Designing an antibody against the RNA-binding protein KhpA

How can an antibody grip a surface crowded with lysine and arginine, with glutamates close by and little exposed hydrocarbon? Burying a charge costs it its surrounding water, so each contact must repay that loss. This site, on KhpA from Bacillota, spans helices, loops and strands.

Target: MLELIKFVVGTFADDPDAAEYEVTENGNAVTVKITLPESDMGKVIGRQGKIAKALRTIVRAGGLKENKKYNIEIAERGEKV

Starting antibody Fv: VH: QVQLLESGAVLARPGTSVKISCKASGFSFKYADMHWVKQRPGQGLEWIGGNHLGEGLVMYDPKFQGRVTITADTSTSTVFMELSSLRSEDTAVYYCARLSANEYFYWGQGTLVTVSS VL: DIQMTQSPSSLSASVGDRVTITCKASQDIDFSVSWYQQKPEKAPKSLIYYADTLADGVPSRFSGSGSGTDYTLTISSLQPEDFATYYCLQDETDLYTFGGGTKVEIK

All structures and binding outcomes here come from a structure prediction model, and none is measured in an assay. Numbering runs sequentially along each chain. Antibody residues are marked heavy or light, and unmarked ones belong to KhpA. Each round is made from, and compared with, the best design so far.

Problem: Heavy Gly26 grazes Glu79 and Lys80, while heavy Glu55 rests on Arg47 and hydrogen-bonds to the Gln48 backbone. What follows from heavy Gly26 to Ser and Glu55 to Arg?

Solution: The variant scores below the starting design and has no reliable pose. An arginine beside Arg47 may be repelled, though losing the flexible glycine could also matter.

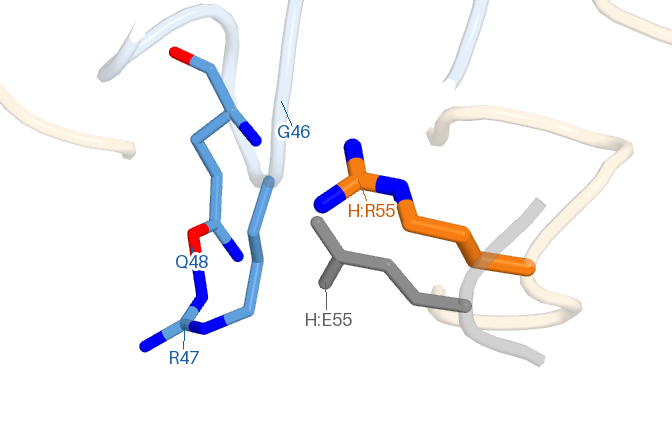
Heavy Glu55 to Arg near Arg47 and Gln48, with the old side chain gray, the new one orange and target residues blue. Here and below, any dashes link polar atoms that lie close in one sampled model; only those that persist from model to model count as bonds in the text.

Problem: Heavy Phe27 lies against Glu79, and heavy Ser28 hydrogen-bonds to Glu38. How do heavy Phe27 to Trp and Ser28 to Lys fare?

Solution: The prediction is about level, and neither is kept. The tryptophan finds no steady partner, while the lysine lies against Glu38 and Glu76, perhaps an even trade.

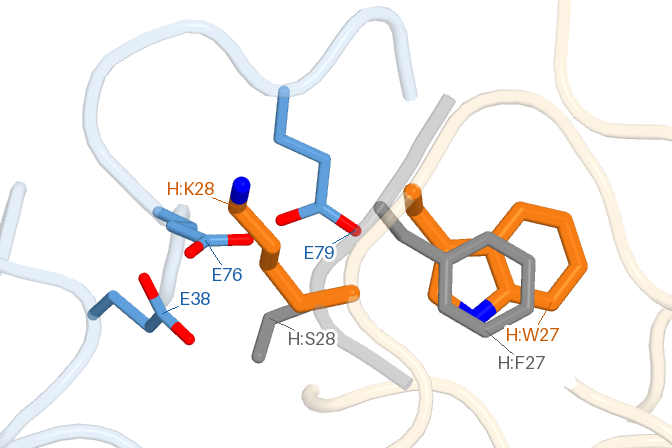
Heavy Phe27 to Trp and Ser28 to Lys, with Glu38, Glu76 and Glu79.

Problem: Heavy His52 brushes Gln48, heavy Met59 has no steady contact, heavy Arg98 pairs with Glu79, and light Asp30 skims Thr57. What about heavy His52 to Asn, Met59 to Phe and Arg98 to Pro, plus light Asp30 to Asn?

Solution: Predicted affinity hardly moves, so the starting design stays. Heavy Asn52 and Phe59 both meet Arg47, and the ring also reaches Gln48. These gains may offset the lost salt bridges from heavy Arg98 to Glu79 and heavy Glu103 to Lys53.

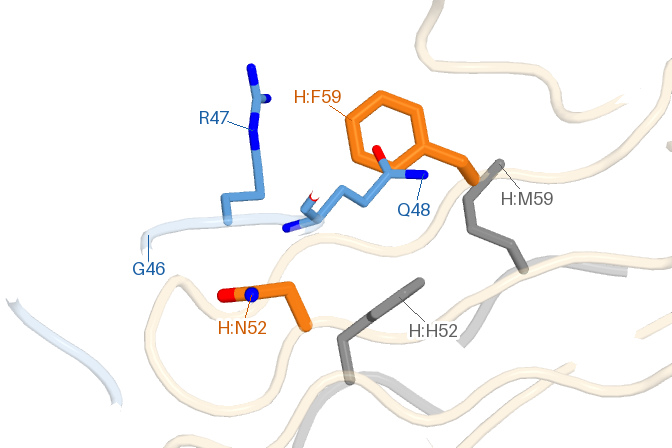
Heavy His52 to Asn and Met59 to Phe beside Arg47 and Gln48.

Problem: Light Asp52 forms salt bridges with Arg60 and Lys69, and light Asp91 with Lys53. Light Tyr49, in the framework, grazes Arg56, Ile72 and Glu73. What happens with light Tyr49 to Ile, Asp52 to Thr and Asp91 to Trp, plus heavy Met59 to His?

Solution: The design comes out behind in the prediction, with an uncertain placement. Removing two acids that face basic residues is a plausible cause.

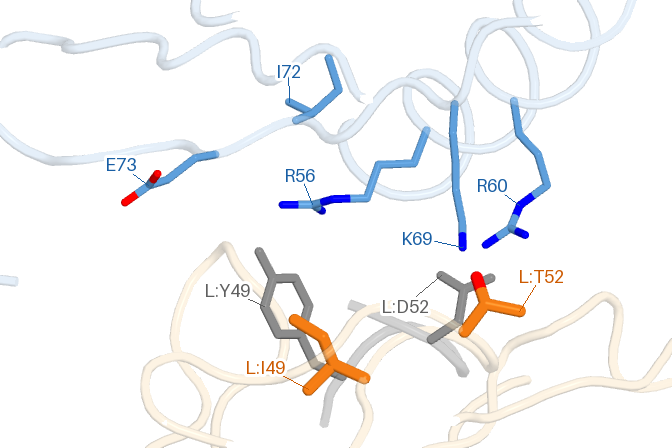
Light Asp52 to Thr and Tyr49 to Ile, with Arg56, Arg60, Lys69 and Glu73.

Problem: Heavy Glu103, in CDR-H3, forms salt bridges with Lys53 and Arg56. Light Tyr50 lies against Arg56 and Arg60 and hydrogen-bonds to Thr57. What do heavy Glu103 to Gln and light Tyr50 to Phe do?

Solution: Predicted affinity increases, and both are carried forward. The glutamine still touches Lys53, without salt bridges. The phenylalanine keeps both arginines, loses the Thr57 bond and bonds to Arg60 through its backbone. Burying the old charge or hydroxyl may have cost more than it returned, but the two effects cannot be separated.

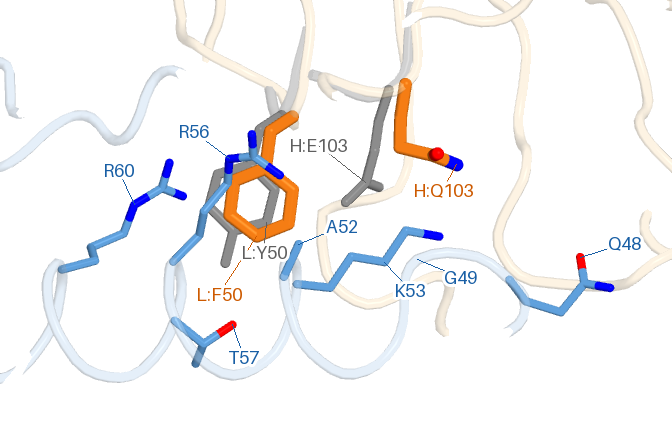
Light Tyr50 to Phe and heavy Glu103 to Gln, with Lys53, Arg56, Thr57 and Arg60.

Problem: Heavy Tyr31, in CDR-H1, rests on Glu38, and heavy Met59 still lacks a partner. What comes of heavy Tyr31 to Arg and Met59 to Phe?

Solution: This pair scores above the best design so far and is adopted. The arginine hydrogen-bonds to the Glu38 backbone, and neighboring heavy Lys30 gains a salt bridge to Glu38. Positive charge probably suits this acidic spot, while the phenylalanine shows no steady contact.

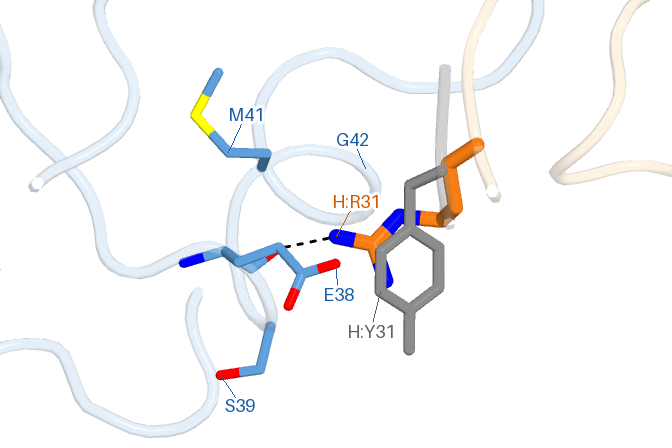
Heavy Tyr31 to Arg near Glu38 and Ser39.

Problem: Heavy Phe27 touches Glu79, light Ser32 hydrogen-bonds to Lys53, light Phe50 now covers Lys53, Arg56 and Arg60, and light Asp56 sits near the like-charged Glu73. How does heavy Phe27 to Arg fare alongside light Ser32 to Met, Phe50 to Tyr and Asp56 to Glu?

Solution: Predicted affinity decreases. Heavy Arg27 reaches Glu76 and the Arg77 backbone, and light Glu56 has no steady contact. Light Met32 touches Lys53 without a hydrogen bond, and light Tyr50 loses Lys53, so a looser hold on that lysine may be responsible.

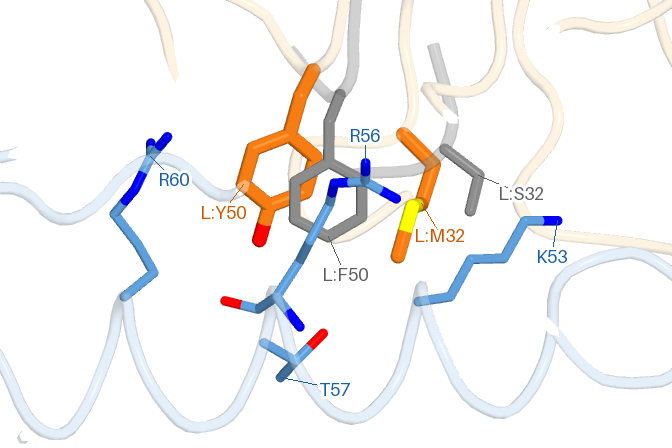
Light Phe50 to Tyr and Ser32 to Met, with Lys53, Arg56 and Arg60.

Problem: In CDR-L3, light Glu92 grazes Lys53 and light Asp94 pairs with Arg47. What results from light Glu92 to Tyr, Asp94 to Leu and Phe50 to Tyr on the arginines, plus heavy Phe59 to Met at a position without contacts?

Solution: The variant scores far below the best design so far. Light Tyr50 bonds to Thr57 again, but light Leu94 merely rests on Gln48, leaving the Arg47 salt bridge broken. Losing two acids near a basic surface likely contributes.

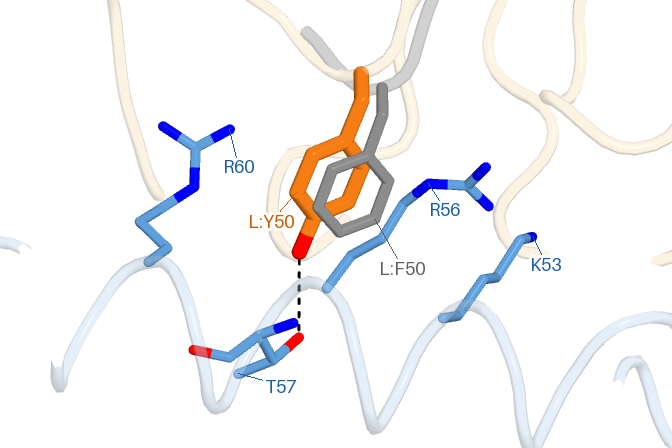
Light Phe50 to Tyr among Lys53, Arg56, Thr57 and Arg60.

Problem: Heavy Asn102 hydrogen-bonds to Arg56 and the Ile74 backbone, and light Ser32 to Lys53. What do heavy Asn102 to Lys and light Ser32 to Asp bring?

Solution: They come out far behind in the prediction. The lysine gains a salt bridge to Glu73 but loses both asparagine bonds, and the aspartate touches Lys53 without pairing. The short amide may supply a geometry that charge cannot replace.

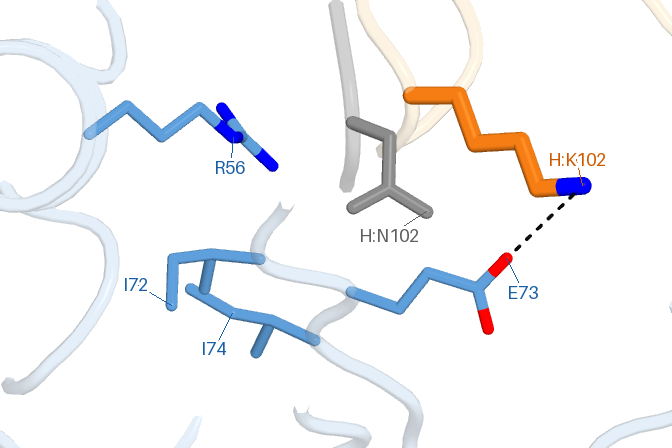
Heavy Asn102 to Lys, with Arg56, Glu73 and Ile74.

Problem: Heavy Arg31 bonds to the Glu38 backbone, and light Asp91 holds Lys53 by a salt bridge and a backbone hydrogen bond. What about heavy Arg31 to Tyr with light Asp91 to Leu?

Solution: Predicted affinity decreases. Neither new residue makes steady contact, and heavy Lys30 loses Glu38. Light Glu92 takes over the pairing with Lys53, apparently without making up the loss.

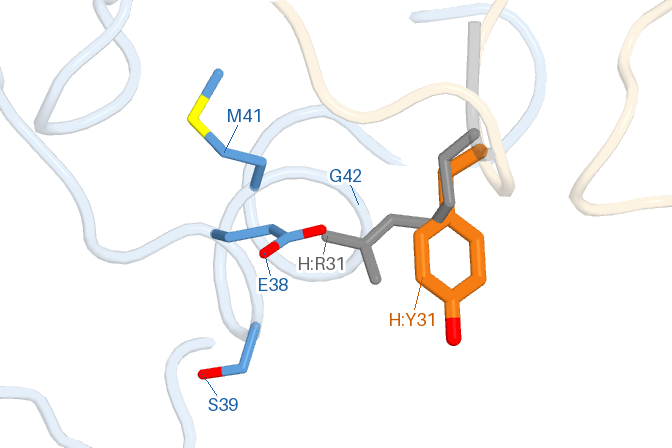
Heavy Arg31 to Tyr beside Glu38 and Ser39.

Problem: Heavy Asp33 has no steady partner, while heavy Asn102 links Arg56 and Ile74. Where do heavy Asp33 to Glu and Asn102 to Lys lead?

Solution: The design scores far below the best so far. The longer glutamate reaches the Gln48 backbone, but the lysine again swaps two hydrogen bonds for a Glu73 salt bridge. That recurring loss is the likelier cause.

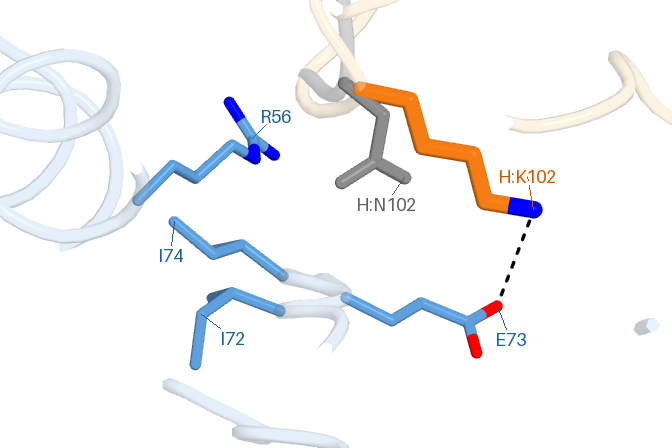
Heavy Asn102 to Lys near Arg56, Glu73 and Ile74.

Problem: Heavy Phe27 touches Glu79 and heavy Ala101 touches Ile74, while light Tyr49 skims Arg56 and light Glu92 skims Lys53. What follows from heavy Phe27 to Val and Ala101 to Thr, with light Tyr49 to Arg and Glu92 to Arg?

Solution: Predicted affinity decreases sharply. The threonine meets Ile45 and bonds to Arg56 and Ile74, while the valine only grazes Glu79. Light Arg49 lands close to Arg56 and light Arg92 near Lys53, so repulsion is a reasonable suspect.

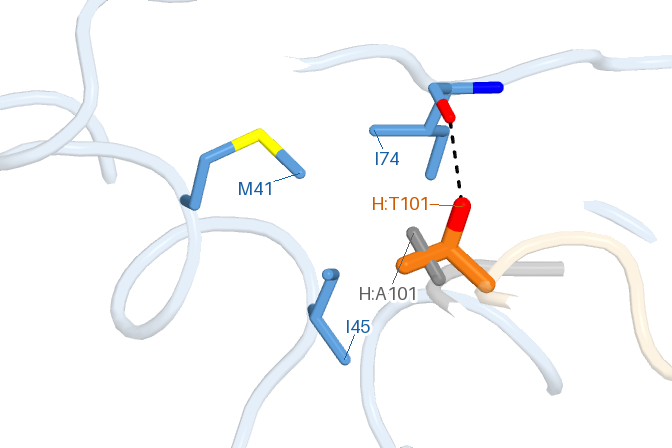
Heavy Ala101 to Thr, with Met41, Ile45 and Ile74.

Problem: Light Phe50 spans Lys53, Arg56 and Arg60, and light Asp91 pairs with Lys53. How do light Phe50 to Leu and Asp91 to Ala compare?

Solution: They fall far behind in the prediction. Of the three basic side chains, the leucine packs against Arg56 alone, and the alanine loses Lys53, although light Asp30 picks it up. A flat ring probably covers these long side chains better.

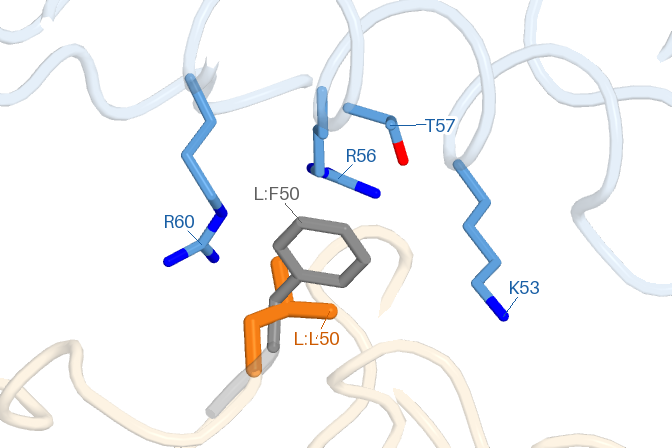
Light Phe50 to Leu, with Lys53, Arg56 and Arg60.

Problem: Heavy Lys30 forms a salt bridge with Glu38. What happens when heavy Lys30 to Pro accompanies light Phe50 to Leu on the basic helix?

Solution: The variant scores far below the best design so far, and no dependable pose emerges. Losing the ring may matter again, but proline also removes a charge and could distort CDR-H1.

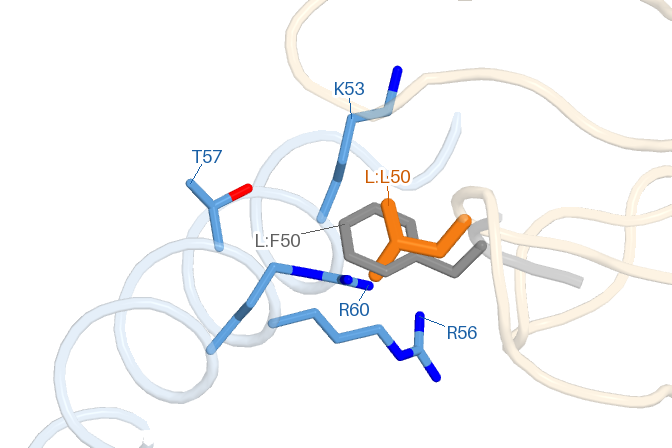
Light Phe50 to Leu beside Arg56, Thr57 and Arg60.

Problem: Heavy Leu57 brushes Arg47, and heavy Asn102 bonds to Arg56 and Ile74. What do heavy Leu57 to Trp and Asn102 to Met do?

Solution: Predicted affinity decreases steeply. The tryptophan rests on Arg47, and the methionine on Glu73 with neither hydrogen bond. Since methionine is neutral, the missing amide may explain the lysine results too.

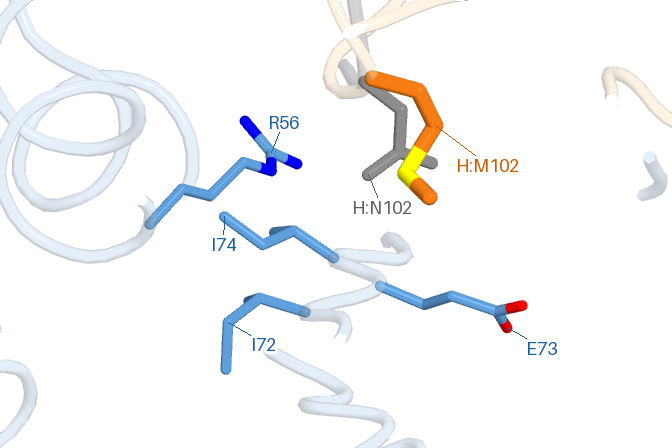
Heavy Asn102 to Met, with Arg56, Glu73 and Ile74.

Problem: Heavy His52 grazes Gln48 and heavy Leu57 grazes Arg47, while heavy Asp33 and light Tyr96 lack steady contacts. What comes of heavy Asp33 to Glu, His52 to Asp and Leu57 to Val, with light Tyr96 to Trp?

Solution: The design comes out ahead in the prediction, and all four substitutions are kept. Heavy Glu33 bonds to the Gln48 backbone, light Trp96 rests on Gln48, and heavy Asp52 and Val57 meet Arg47. Heavy Phe59 and Leu99 join in. Enclosing this loop seems to outweigh losses such as the heavy Lys30 salt bridge, though no single substitution can claim the credit.

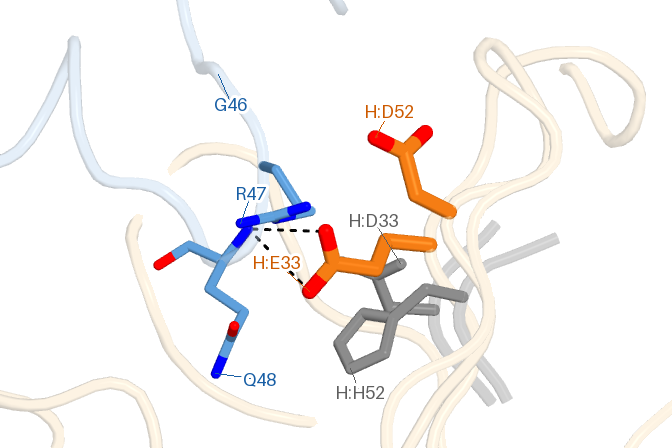
Heavy Asp33 to Glu and His52 to Asp beside Arg47 and Gln48.

Problem: Heavy Asn102 retains its two bonds, and the light Glu92 backbone now bonds to Lys53. How do heavy Asn102 to Lys and light Glu92 to Asp fare?

Solution: The pair scores far below the best design so far. The lysine only leans on Glu73, and the aspartate scarcely reaches Lys53. Losing the asparagine's bonds is again the probable cause.

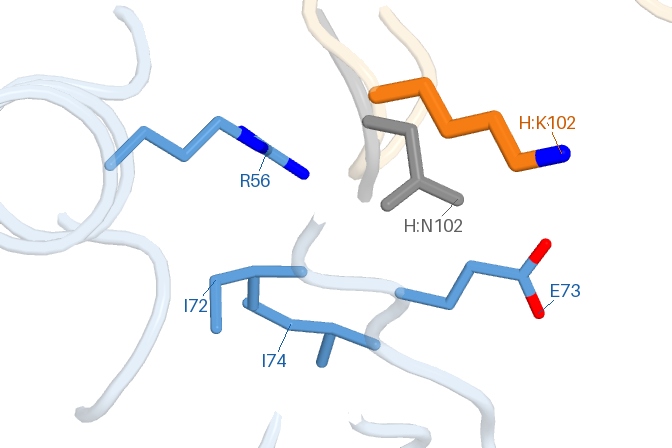
Heavy Asn102 to Lys among Arg56, Glu73 and Ile74.

The overall best design comes from round 16 and scores far above the start, with a confidently predicted interface. It carries heavy Arg31, Glu33, Asp52, Val57, Phe59 and Gln103, and light Phe50 and Trp96.

Final antibody Fv: VH: QVQLLESGAVLARPGTSVKISCKASGFSFKRAEMHWVKQRPGQGLEWIGGNDLGEGVVFYDPKFQGRVTITADTSTSTVFMELSSLRSEDTAVYYCARLSANQYFYWGQGTLVTVSS VL: DIQMTQSPSSLSASVGDRVTITCKASQDIDFSVSWYQQKPEKAPKSLIYFADTLADGVPSRFSGSGSGTDYTLTISSLQPEDFATYYCLQDETDLWTFGGGTKVEIK

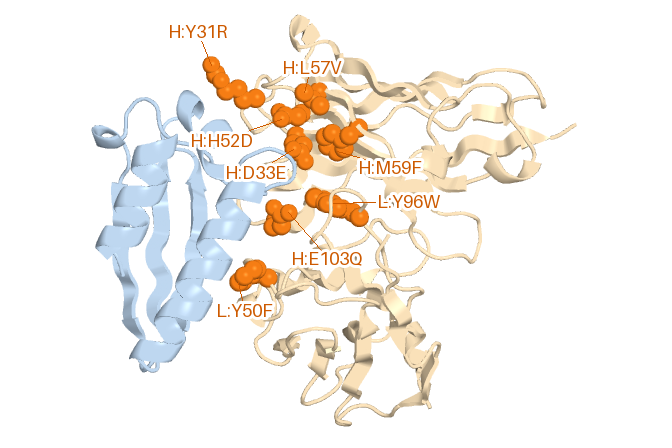
The final complex, with the target pale blue, the antibody pale orange and side chains that differ from the start as orange spheres.

What does KhpA want from a binder? Because substitutions always come in groups, these preferences are inferred. The predictions favor a short amide at heavy 102, bonding to Arg56 and the Ile74 backbone, beside heavy Ala101 against Ile45 and Ile74. They favor phenylalanine at light 50 across Arg56 and Arg60, with acids at light 52, 91, 92 and 94 facing the basic residues. Around Arg47 and Gln48, they favor acids at heavy 33 and 52, valine at heavy 57, and rings at heavy 59 and light 96. Arginine suits heavy 31 near Glu38, and neutral glutamine serves at heavy 103.

The predictions argue against long side chains at heavy 102, leucine at light 50, stripping acids from the light-chain loops, and arginines beside the target's own positive charges. A new salt bridge is no guarantee of higher predicted affinity, especially when it displaces well-placed hydrogen bonds.